# Shaping a nanobody against a Panacea domain-containing protein

The target is a Panacea domain-containing protein from Actinomycetes, and the sequence used here may be one domain of it. The site is a mostly helical surface rich in alanines and acidic residues.

Target sequence: MSAMKLQKLTYFSYGYHLAWDDEPMFPEPFEAWANGPVAPALYADHRRRYILDAGDISGDPDRLAPNQRESIDIVLDKLGSYSAHQLSEASHHEAGPWQMARTRAGAQELERSTEQLRDEEIADYFAALAATGS

Starting nanobody: QVQLQESGGGLVQAGGSLRLSCAASGSTSSIKVTGWYRQAPGKQRELLASIFKYGTTIYADSVKDRFTISRDNAKNTVYLQINSLKPEDTAVYYCNSGILRGPSSPYDYWGQGTQVTVSS

Predicted structure:
């Protein structure tokens, strides 16, 4: 699994877990980069490496709480066959948290931005996806 | 669980307004979304508006310029303000609250409904 695909699956895992369990999977924020949501501080924290590896299924799932592992496993089953490009396009949804952050920052297409995504917007967006099943 | 009770319906002349209320009781902290629906006789129930746990609102295109959904968290009550009413708005109006309990088990709860009748 590419590093780009792993980063996108981490975002979707975070979003669904936040909606399902009302808790952040990790404290590091996502930023609205031109290519989609990224949590840059997560990579700087060596202790969080197992979260990134869980998207690759080769990580150490014993470092995750049982409900966090369940969320990751379901996201991998649902989205794990998608390409990094497909996942990136999905993260750019016009009603989603990434686009909301881009709009707050006044960022035009391809323009750099570090505007943070808001957990409340993430939670509501993924709750809507989970409720419709679409 | 969660119990929902709608109120605020009634008979109103075309062009009028009503505010519908959906009062929730029980385990309300688990509610992720509350939606207002309506069903006219012989028709399928249609979603009109939703409000999510953190305040995001979504409206059906048919009503977005006339209806407003809002919430009072202190009263555990979701409102639907319905303005510029037309005879075709005549229906039973229902609220529904969606519960997400883990990744695979959504549940929902329905109220009993409140009748809205719009006369010409």
């Amino acid at each position: 699994m590419s590093a780009m695909k792993l980063q996108k699956l981490t975002y979707f895992s975070y979003g669904y877990h936040l909606a399902w369990d009302d808790e952040p999977m990790f404290p590091e924020p996502f930023e609205a980069w031109a290519n989609g949501p990224v949590a840059p501080a997560l990579y700087a924290d060596h202790r969080r490496r197992y979260i990134l590896d869980a998207g690759d299924i080769s990580g150490d799932p014993d470092r995750l709480a049982p409900n966090q592992r369940e969320s990751i496993d379901i996201v991998l089953d649902k989205l794990g066959s998608y390409s990094a490009h497909q996942l990136s396009e999905a993260s750019h949804h016009e009603a989603g948290p990434w686009q909301m952050a881009r709009t707050r920052a006044g960022a035009q297409e391809l323009e750099r931005s570090t505007e943070q995504l808001r957990d409340e917007e993430i939670a509501d967006y993924f709750a809507a996806l989970a409720a419709t099943g679409s | 669980q969660v119990q929902l009770q709608e109120s605020g319906g009634g008979l109103v002349q075309a062009g009028g307004s009503l505010r519908l209320s959906c009062a929730a009781s029980g385990s309300t902290s688990s509610i992720k979304v509350t939606g207002w629906y309506r069903q006219a006789p012989g028709k399928q129930r249609e979603l009109l508006a939703s409000i999510f746990k953190y305040g995001t609102t979504i409206y059906a295109d048919s009503v977005k310029d006339r209806f407003t959904i809002s919430r009072d968290n202190a009263k555990n009550t979701v409102y639907l303000q319905i303005n510029s009413l037309k005879p075709e708005d005549t229906a039973v109006y229902y609220c529904n609250s969606g519960i997400l309990r883990g990744p695979s088990s959504p549940y929902d709860y329905w109220g009993q409904g409140t009748q809205v009748t719009v006369s010409s």

Numbering runs sequentially along each chain, not by an antibody scheme. All structures and effects here are computed rather than measured in the laboratory.

At the start, Lys32 in the binder's CDR1 loop forms a salt bridge with target Asp22 and a hydrogen bond to the backbone of target Ala19. In CDR2, Lys53 also pairs with Asp22, while the stretch from Phe52 to Thr56 gathers around target Asp124. In CDR3, Leu100 rests on target Ala127, and Pro103 lies against target Trp20 and Ile74.

Each mutant carries replacements in the binder. It is built from, and compared with, the working design, meaning the best design so far.

## CDR1, CDR2 and CDR3 around target Asp22 and Ala127

The mutant with K32D in CDR1 and L100Y in CDR3 ranks far lower than the starting design. No reliable complex emerges, so its contacts are unknown. An aspartate in place of Lys32 would plausibly repel target Asp22, but the bulkier tyrosine may share the blame.

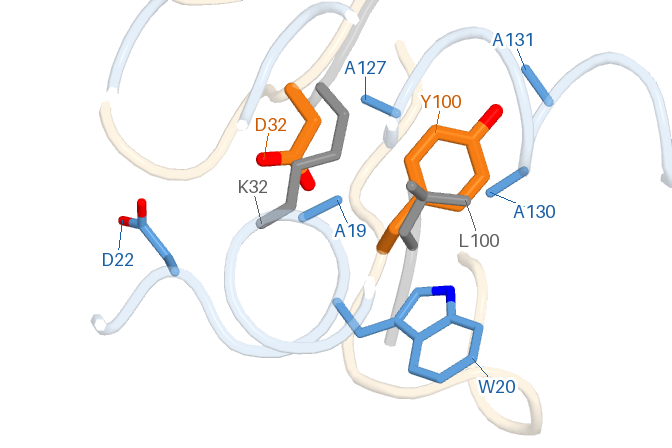
K32D and L100Y near target Ala19, Asp22 and Ala127, with old side chains in gray, new ones in orange and target residues in blue. Throughout, dashed lines are the polar contacts of just the one model drawn; a bond that most other predictions lack is treated as absent in the text.

Combining F52M and T56K in CDR2 is expected to reduce affinity greatly. Phe52 lies across target Asp124, Ala127 and Ala128, whereas Met52 meets Ala19 and Ala130 as the nanobody adopts a different pose. Lys56 forms a salt bridge with target Asp124 but lacks the hydrogen bonds that Thr56 makes there. A new charge pair apparently cannot make up for disturbing this loop's fit.

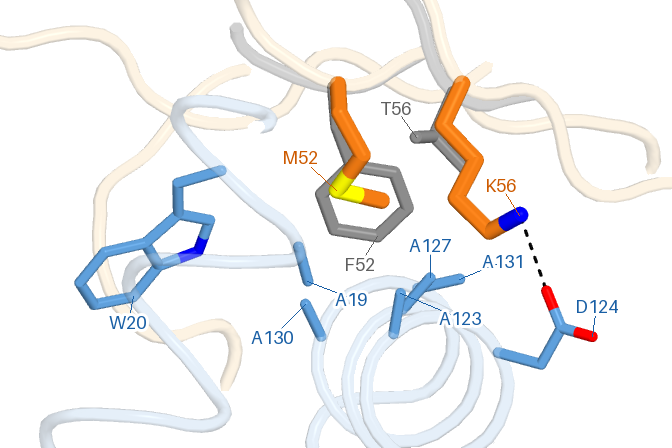
F52M and T56K near target Ala19, Asp124, Ala127 and Ala130, with the old binder laid onto the new pose.

Another CDR2 pair, F52Q and G55E, underperforms severely in silico, and the nanobody cannot be placed with confidence. Glutamine removes the ring that covers the target's alanines. Glutamate adds negative charge where the Gly55 backbone hydrogen-bonds to target Asp124. Either could be costly, and the starting sequence remains the working design.

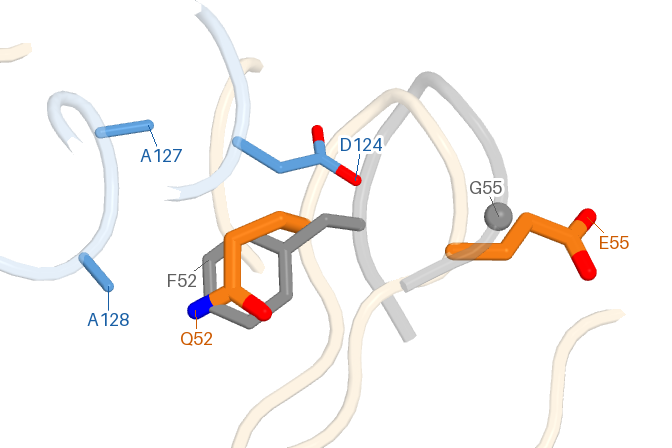
F52Q and G55E beside target Asp124, Ala127 and Ala128.

## CDR3 near target Trp20, and the interface rim

With P103R and Y107L in CDR3, the mutant ranks higher and becomes the working design. Like the proline, Arg103 lies against target Trp20 and Ile74. It also forms salt bridges with target Asp21 and Glu70, and hydrogen bonds to Ser71 and the backbone of Asn67. Arginine suits such a patch because it offers both a hydrocarbon stem and a positive tip.

Elsewhere, binder Leu100 gains contact with target Ala19 and Ala130, and binder Pro106 with target Ala131, while binder Lys53 loses a backbone hydrogen bond to target Asp124. Position 107 has no consistent contact before or after. The contacts thus point toward the arginine, although the two replacements are not tested separately.

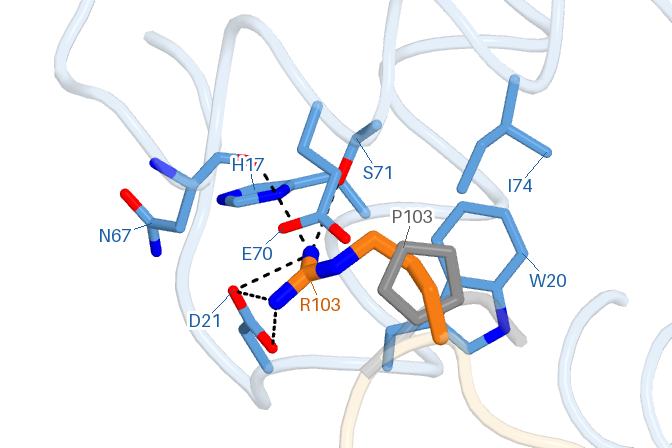
P103R among target Trp20, Asp21, Asn67, Glu70, Ser71 and Ile74.

I58K in CDR2 and D108T in CDR3 are together expected to enhance affinity, and both are carried forward. Neither original residue consistently meets the target. Afterward, Lys58 only grazes target Ala128, Thr108 still has no stable contact, and binder Lys32 adds contact with target Ala127. These small changes do not explain the gain, though a more positive binder may suit this acidic site.

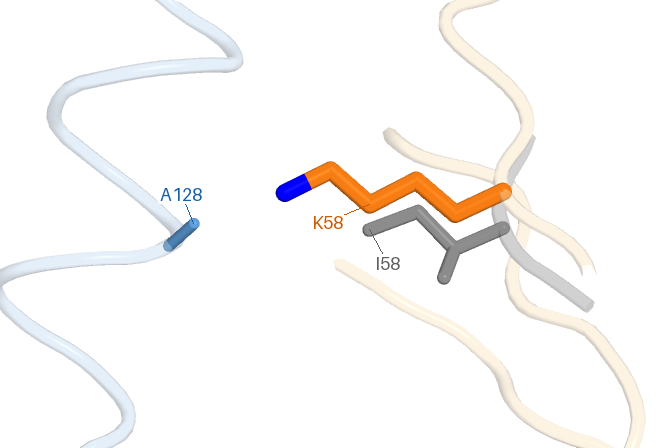
I58K beside target Ala128.

## The alanine patch and the neighboring CDR2 contacts

The single CDR3 replacement L100E ranks lower than the working design. Leu100 sits against target Ala127 and Ala130, but Glu100 only brushes Trp20 and Ala130. Binder Lys32 and Pro106 lose their contacts with target Ala127 and Ala131, respectively, although binder Phe52 gains one with Ala127. Alanine methyl groups offer a carboxylate no partner, which probably accounts for the decline.

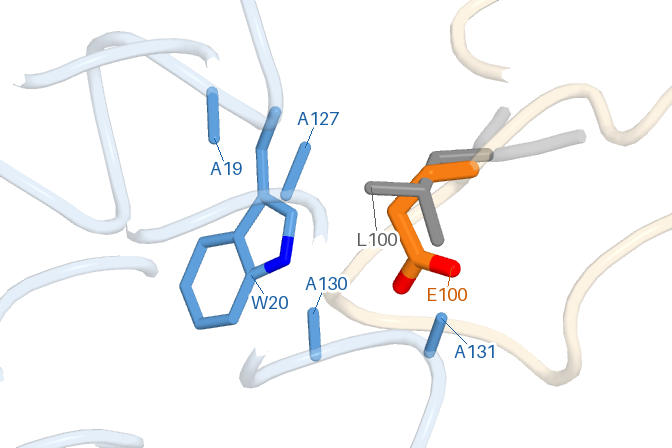
L100E near target Trp20, Ala127, Ala130 and Ala131.

A large drop in affinity is predicted for Y54L in CDR2 with L100H, and no dependable pose is found. In the working design, Tyr54 lies along target Glu120, Ala123 and Asp124 and hydrogen-bonds to Asp22. Leucine has neither its ring nor its hydroxyl, while histidine brings polarity to the alanine patch. Their separate costs are unknown.

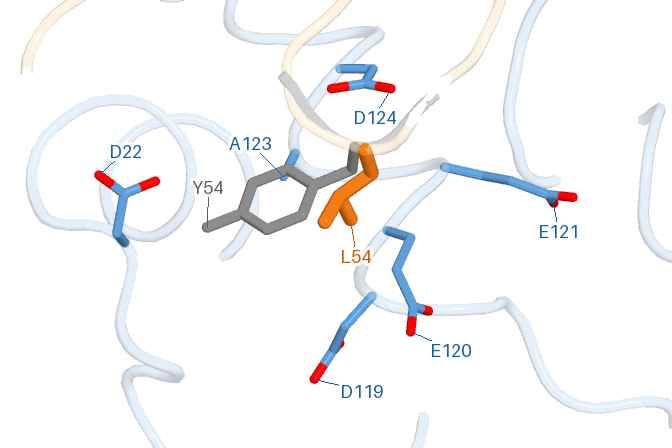
Y54L near target Asp22, Glu120, Ala123 and Asp124, with the mutant laid onto the earlier design's pose.

## CDR3 at target Asp21 and Glu70

G102K, in CDR3, outperforms the working design in silico and takes its place. Gly102 makes only glancing contact with target Trp20 and Asp21. Lys102 runs along target Trp20 and Ile74, forms salt bridges with Asp21 and Glu70, and hydrogen-bonds to Ser71 and the Asn67 backbone.

These are the partners first reached by binder Arg103, which now gives up Trp20 and Asp21 but keeps Glu70 and Ile74. Two positive side chains seem to serve this patch better than one. Meanwhile, binder Lys32 trades its contact with target Ala127 for a hydrogen bond to the Trp20 backbone, and binder Phe52 picks up Ala127.

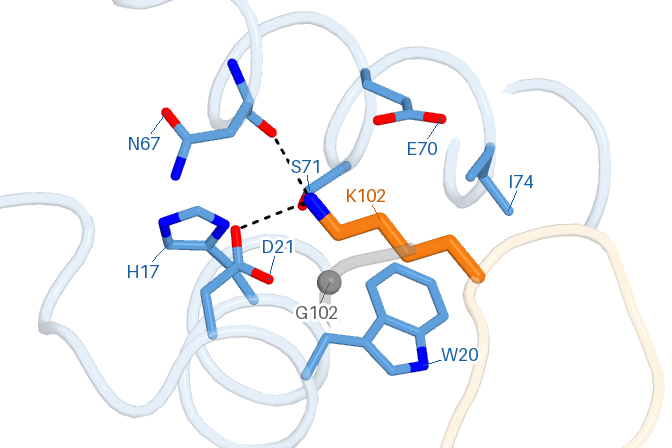
G102K among target Trp20, Asp21, Asn67, Glu70, Ser71 and Ile74, with the old binder laid onto the new pose.

The mutant carrying K32Y and K102N ranks lower and is set aside. Tyr32 rests on target Ala127 and Ala131, without the lysine's salt bridge to Asp22 or its hydrogen bonds to the target backbone. Asn102 scarcely reaches target Glu70, so the Lys102 network is gone too. Both losses of positive charge plausibly contribute.

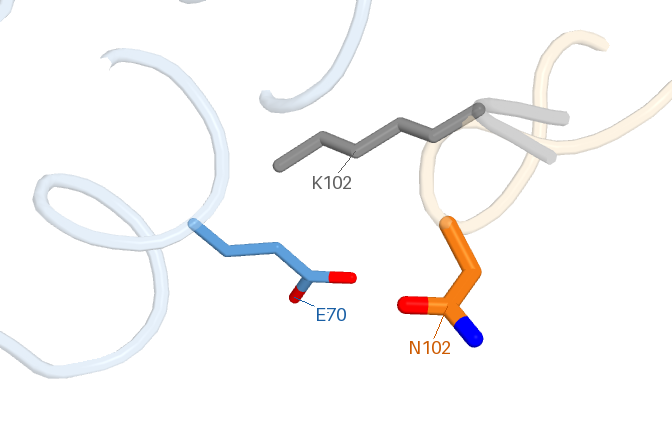
K102N beside target Glu70, with the old binder laid onto the new pose.

## CDR3 and CDR2 along the target's C-terminal helix

L100F is expected to reduce affinity. In the working design, Leu100 now spans target Ala19 and Trp20 as well as Ala127, Ala130 and Ala131. Phe100 keeps only the latter group, and binder Pro106 loses target Ala131. Both side chains are hydrophobic, so the likely difficulty is the shape of the flat, rigid ring.

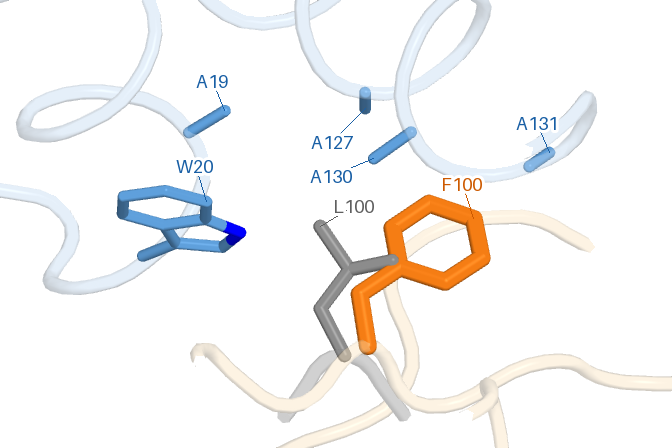
L100F with target Ala19, Trp20, Ala127, Ala130 and Ala131.

With L100I, the ranking is essentially unchanged, and leucine stays. Ile100 touches the same target residues as Leu100, although binder Lys32 loses its hydrogen bond to the backbone of target Trp20. The patch appears to accept either branched aliphatic side chain.

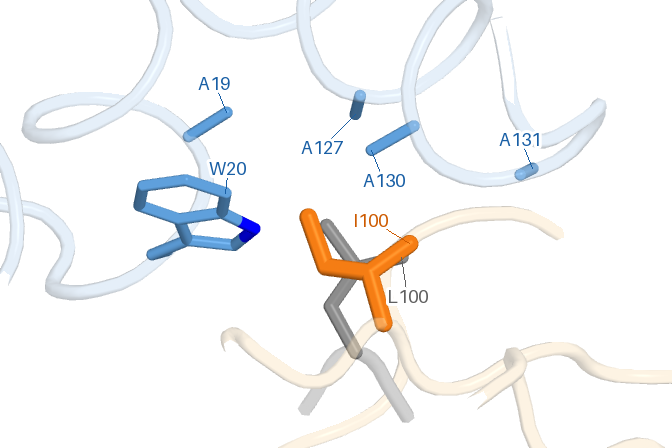
L100I with target Ala19, Trp20, Ala127, Ala130 and Ala131.

The CDR2 replacements F52Y and T56L rank about level with the working design and are not adopted. Tyr52 covers target Asp124, Ala127 and Ala128 just as phenylalanine does. Leu56 loses threonine's side-chain hydrogen bond to Asp124 but keeps the backbone one, and binder Lys53 regains its own backbone bond there. The hydroxyl at position 56 therefore seems dispensable, at least in this combination.

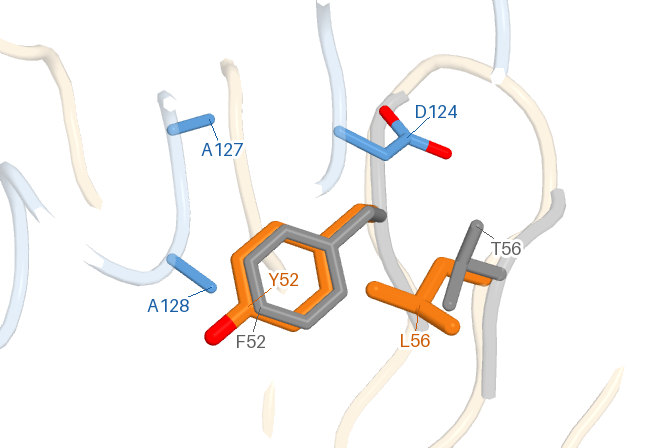
F52Y and T56L beside target Asp124, Ala127 and Ala128.

On its own, L100Y underperforms in silico. Tyr100 retains leucine's contacts with target Ala127, Ala130 and Ala131 but loses Ala19 and Trp20. This repeats the phenylalanine pattern and strengthens the inference that a ring fits poorly here.

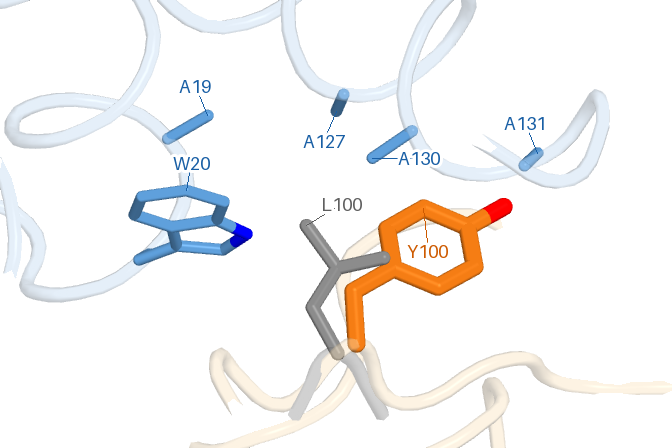
L100Y with target Ala19, Trp20, Ala127, Ala130 and Ala131.

Pairing Y54S with L100K gives a mutant that ranks far lower and has no trustworthy pose. Serine is too small to reproduce the contact of Tyr54 with target Glu120, Ala123 and Asp124, and lysine puts a charge where leucine meets nonpolar groups. Either may be responsible, but added positive charge is evidently no guarantee of improvement.

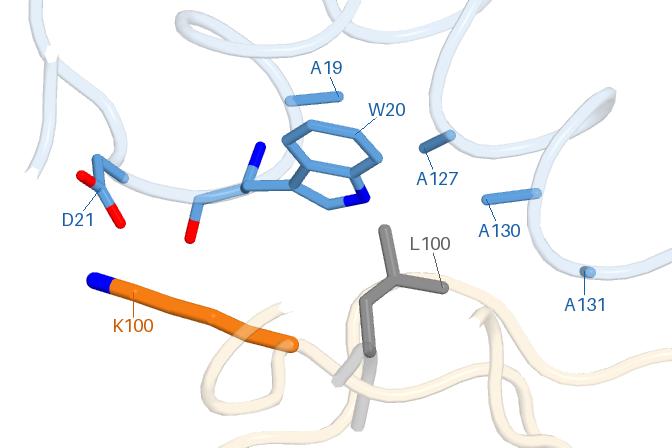
L100K near target Ala19, Trp20, Asp21, Ala127, Ala130 and Ala131.

T56S leaves predicted affinity about the same, so the working design keeps threonine. Ser56 preserves the packing against target Asp124, along with the backbone and side-chain hydrogen bonds. Threonine's extra methyl group apparently adds little.

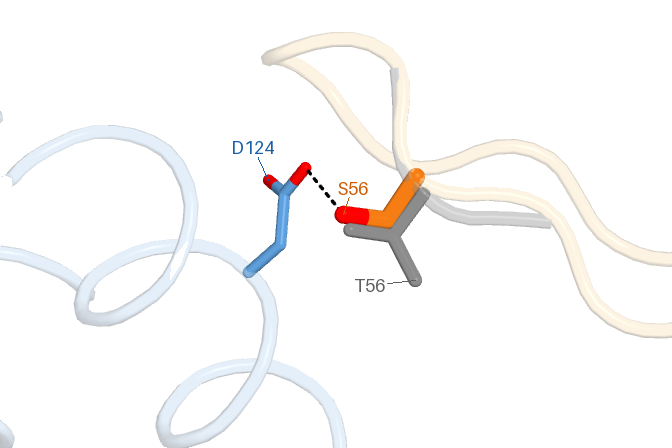
T56S beside target Asp124.

## The whole interface

The best design overall carries I58K, G102K, P103R, Y107L and D108T. It ranks far higher than the starting nanobody, and its interface is predicted with confidence.

Final nanobody: QVQLQESGGGLVQAGGSLRLSCAASGSTSSIKVTGWYRQAPGKQRELLASIFKYGTTKYADSVKDRFTISRDNAKNTVYLQINSLKPEDTAVYYCNSGILRKRSSPLTYWGQGTQVTVSS

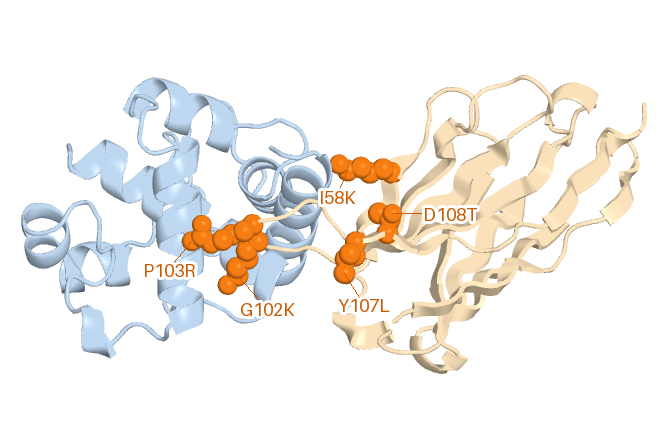
The whole final complex, with the target in pale blue, the binder in pale orange and side chains that differ from the start as orange spheres.

The predictions favor long, positive side chains placed next to the target's acids. Binder Lys32 and Lys53 pair with target Asp22, binder Lys102 with target Asp21 and Glu70, and binder Arg103 with target Glu70. Binder Lys58, Leu107 and Thr108 arrive in paired replacements and make little or no contact, so their individual value is uncertain.

At binder position 100, the predictions favor leucine or isoleucine, which link target Ala19 and Trp20 to the alanines of the C-terminal helix. In CDR2 they favor keeping aromatic rings at 52 and 54, glycine at 55 and the backbone hydrogen bonds to target Asp124, although the evidence for those positions comes from paired replacements. Position 56 accepts threonine or serine, and also leucine alongside Tyr52.

The changes to avoid, by these predictions, are a ring or a charge at binder position 100, a new acidic side chain facing the target's acids, and the removal of the contacting lysines or the CDR2 rings.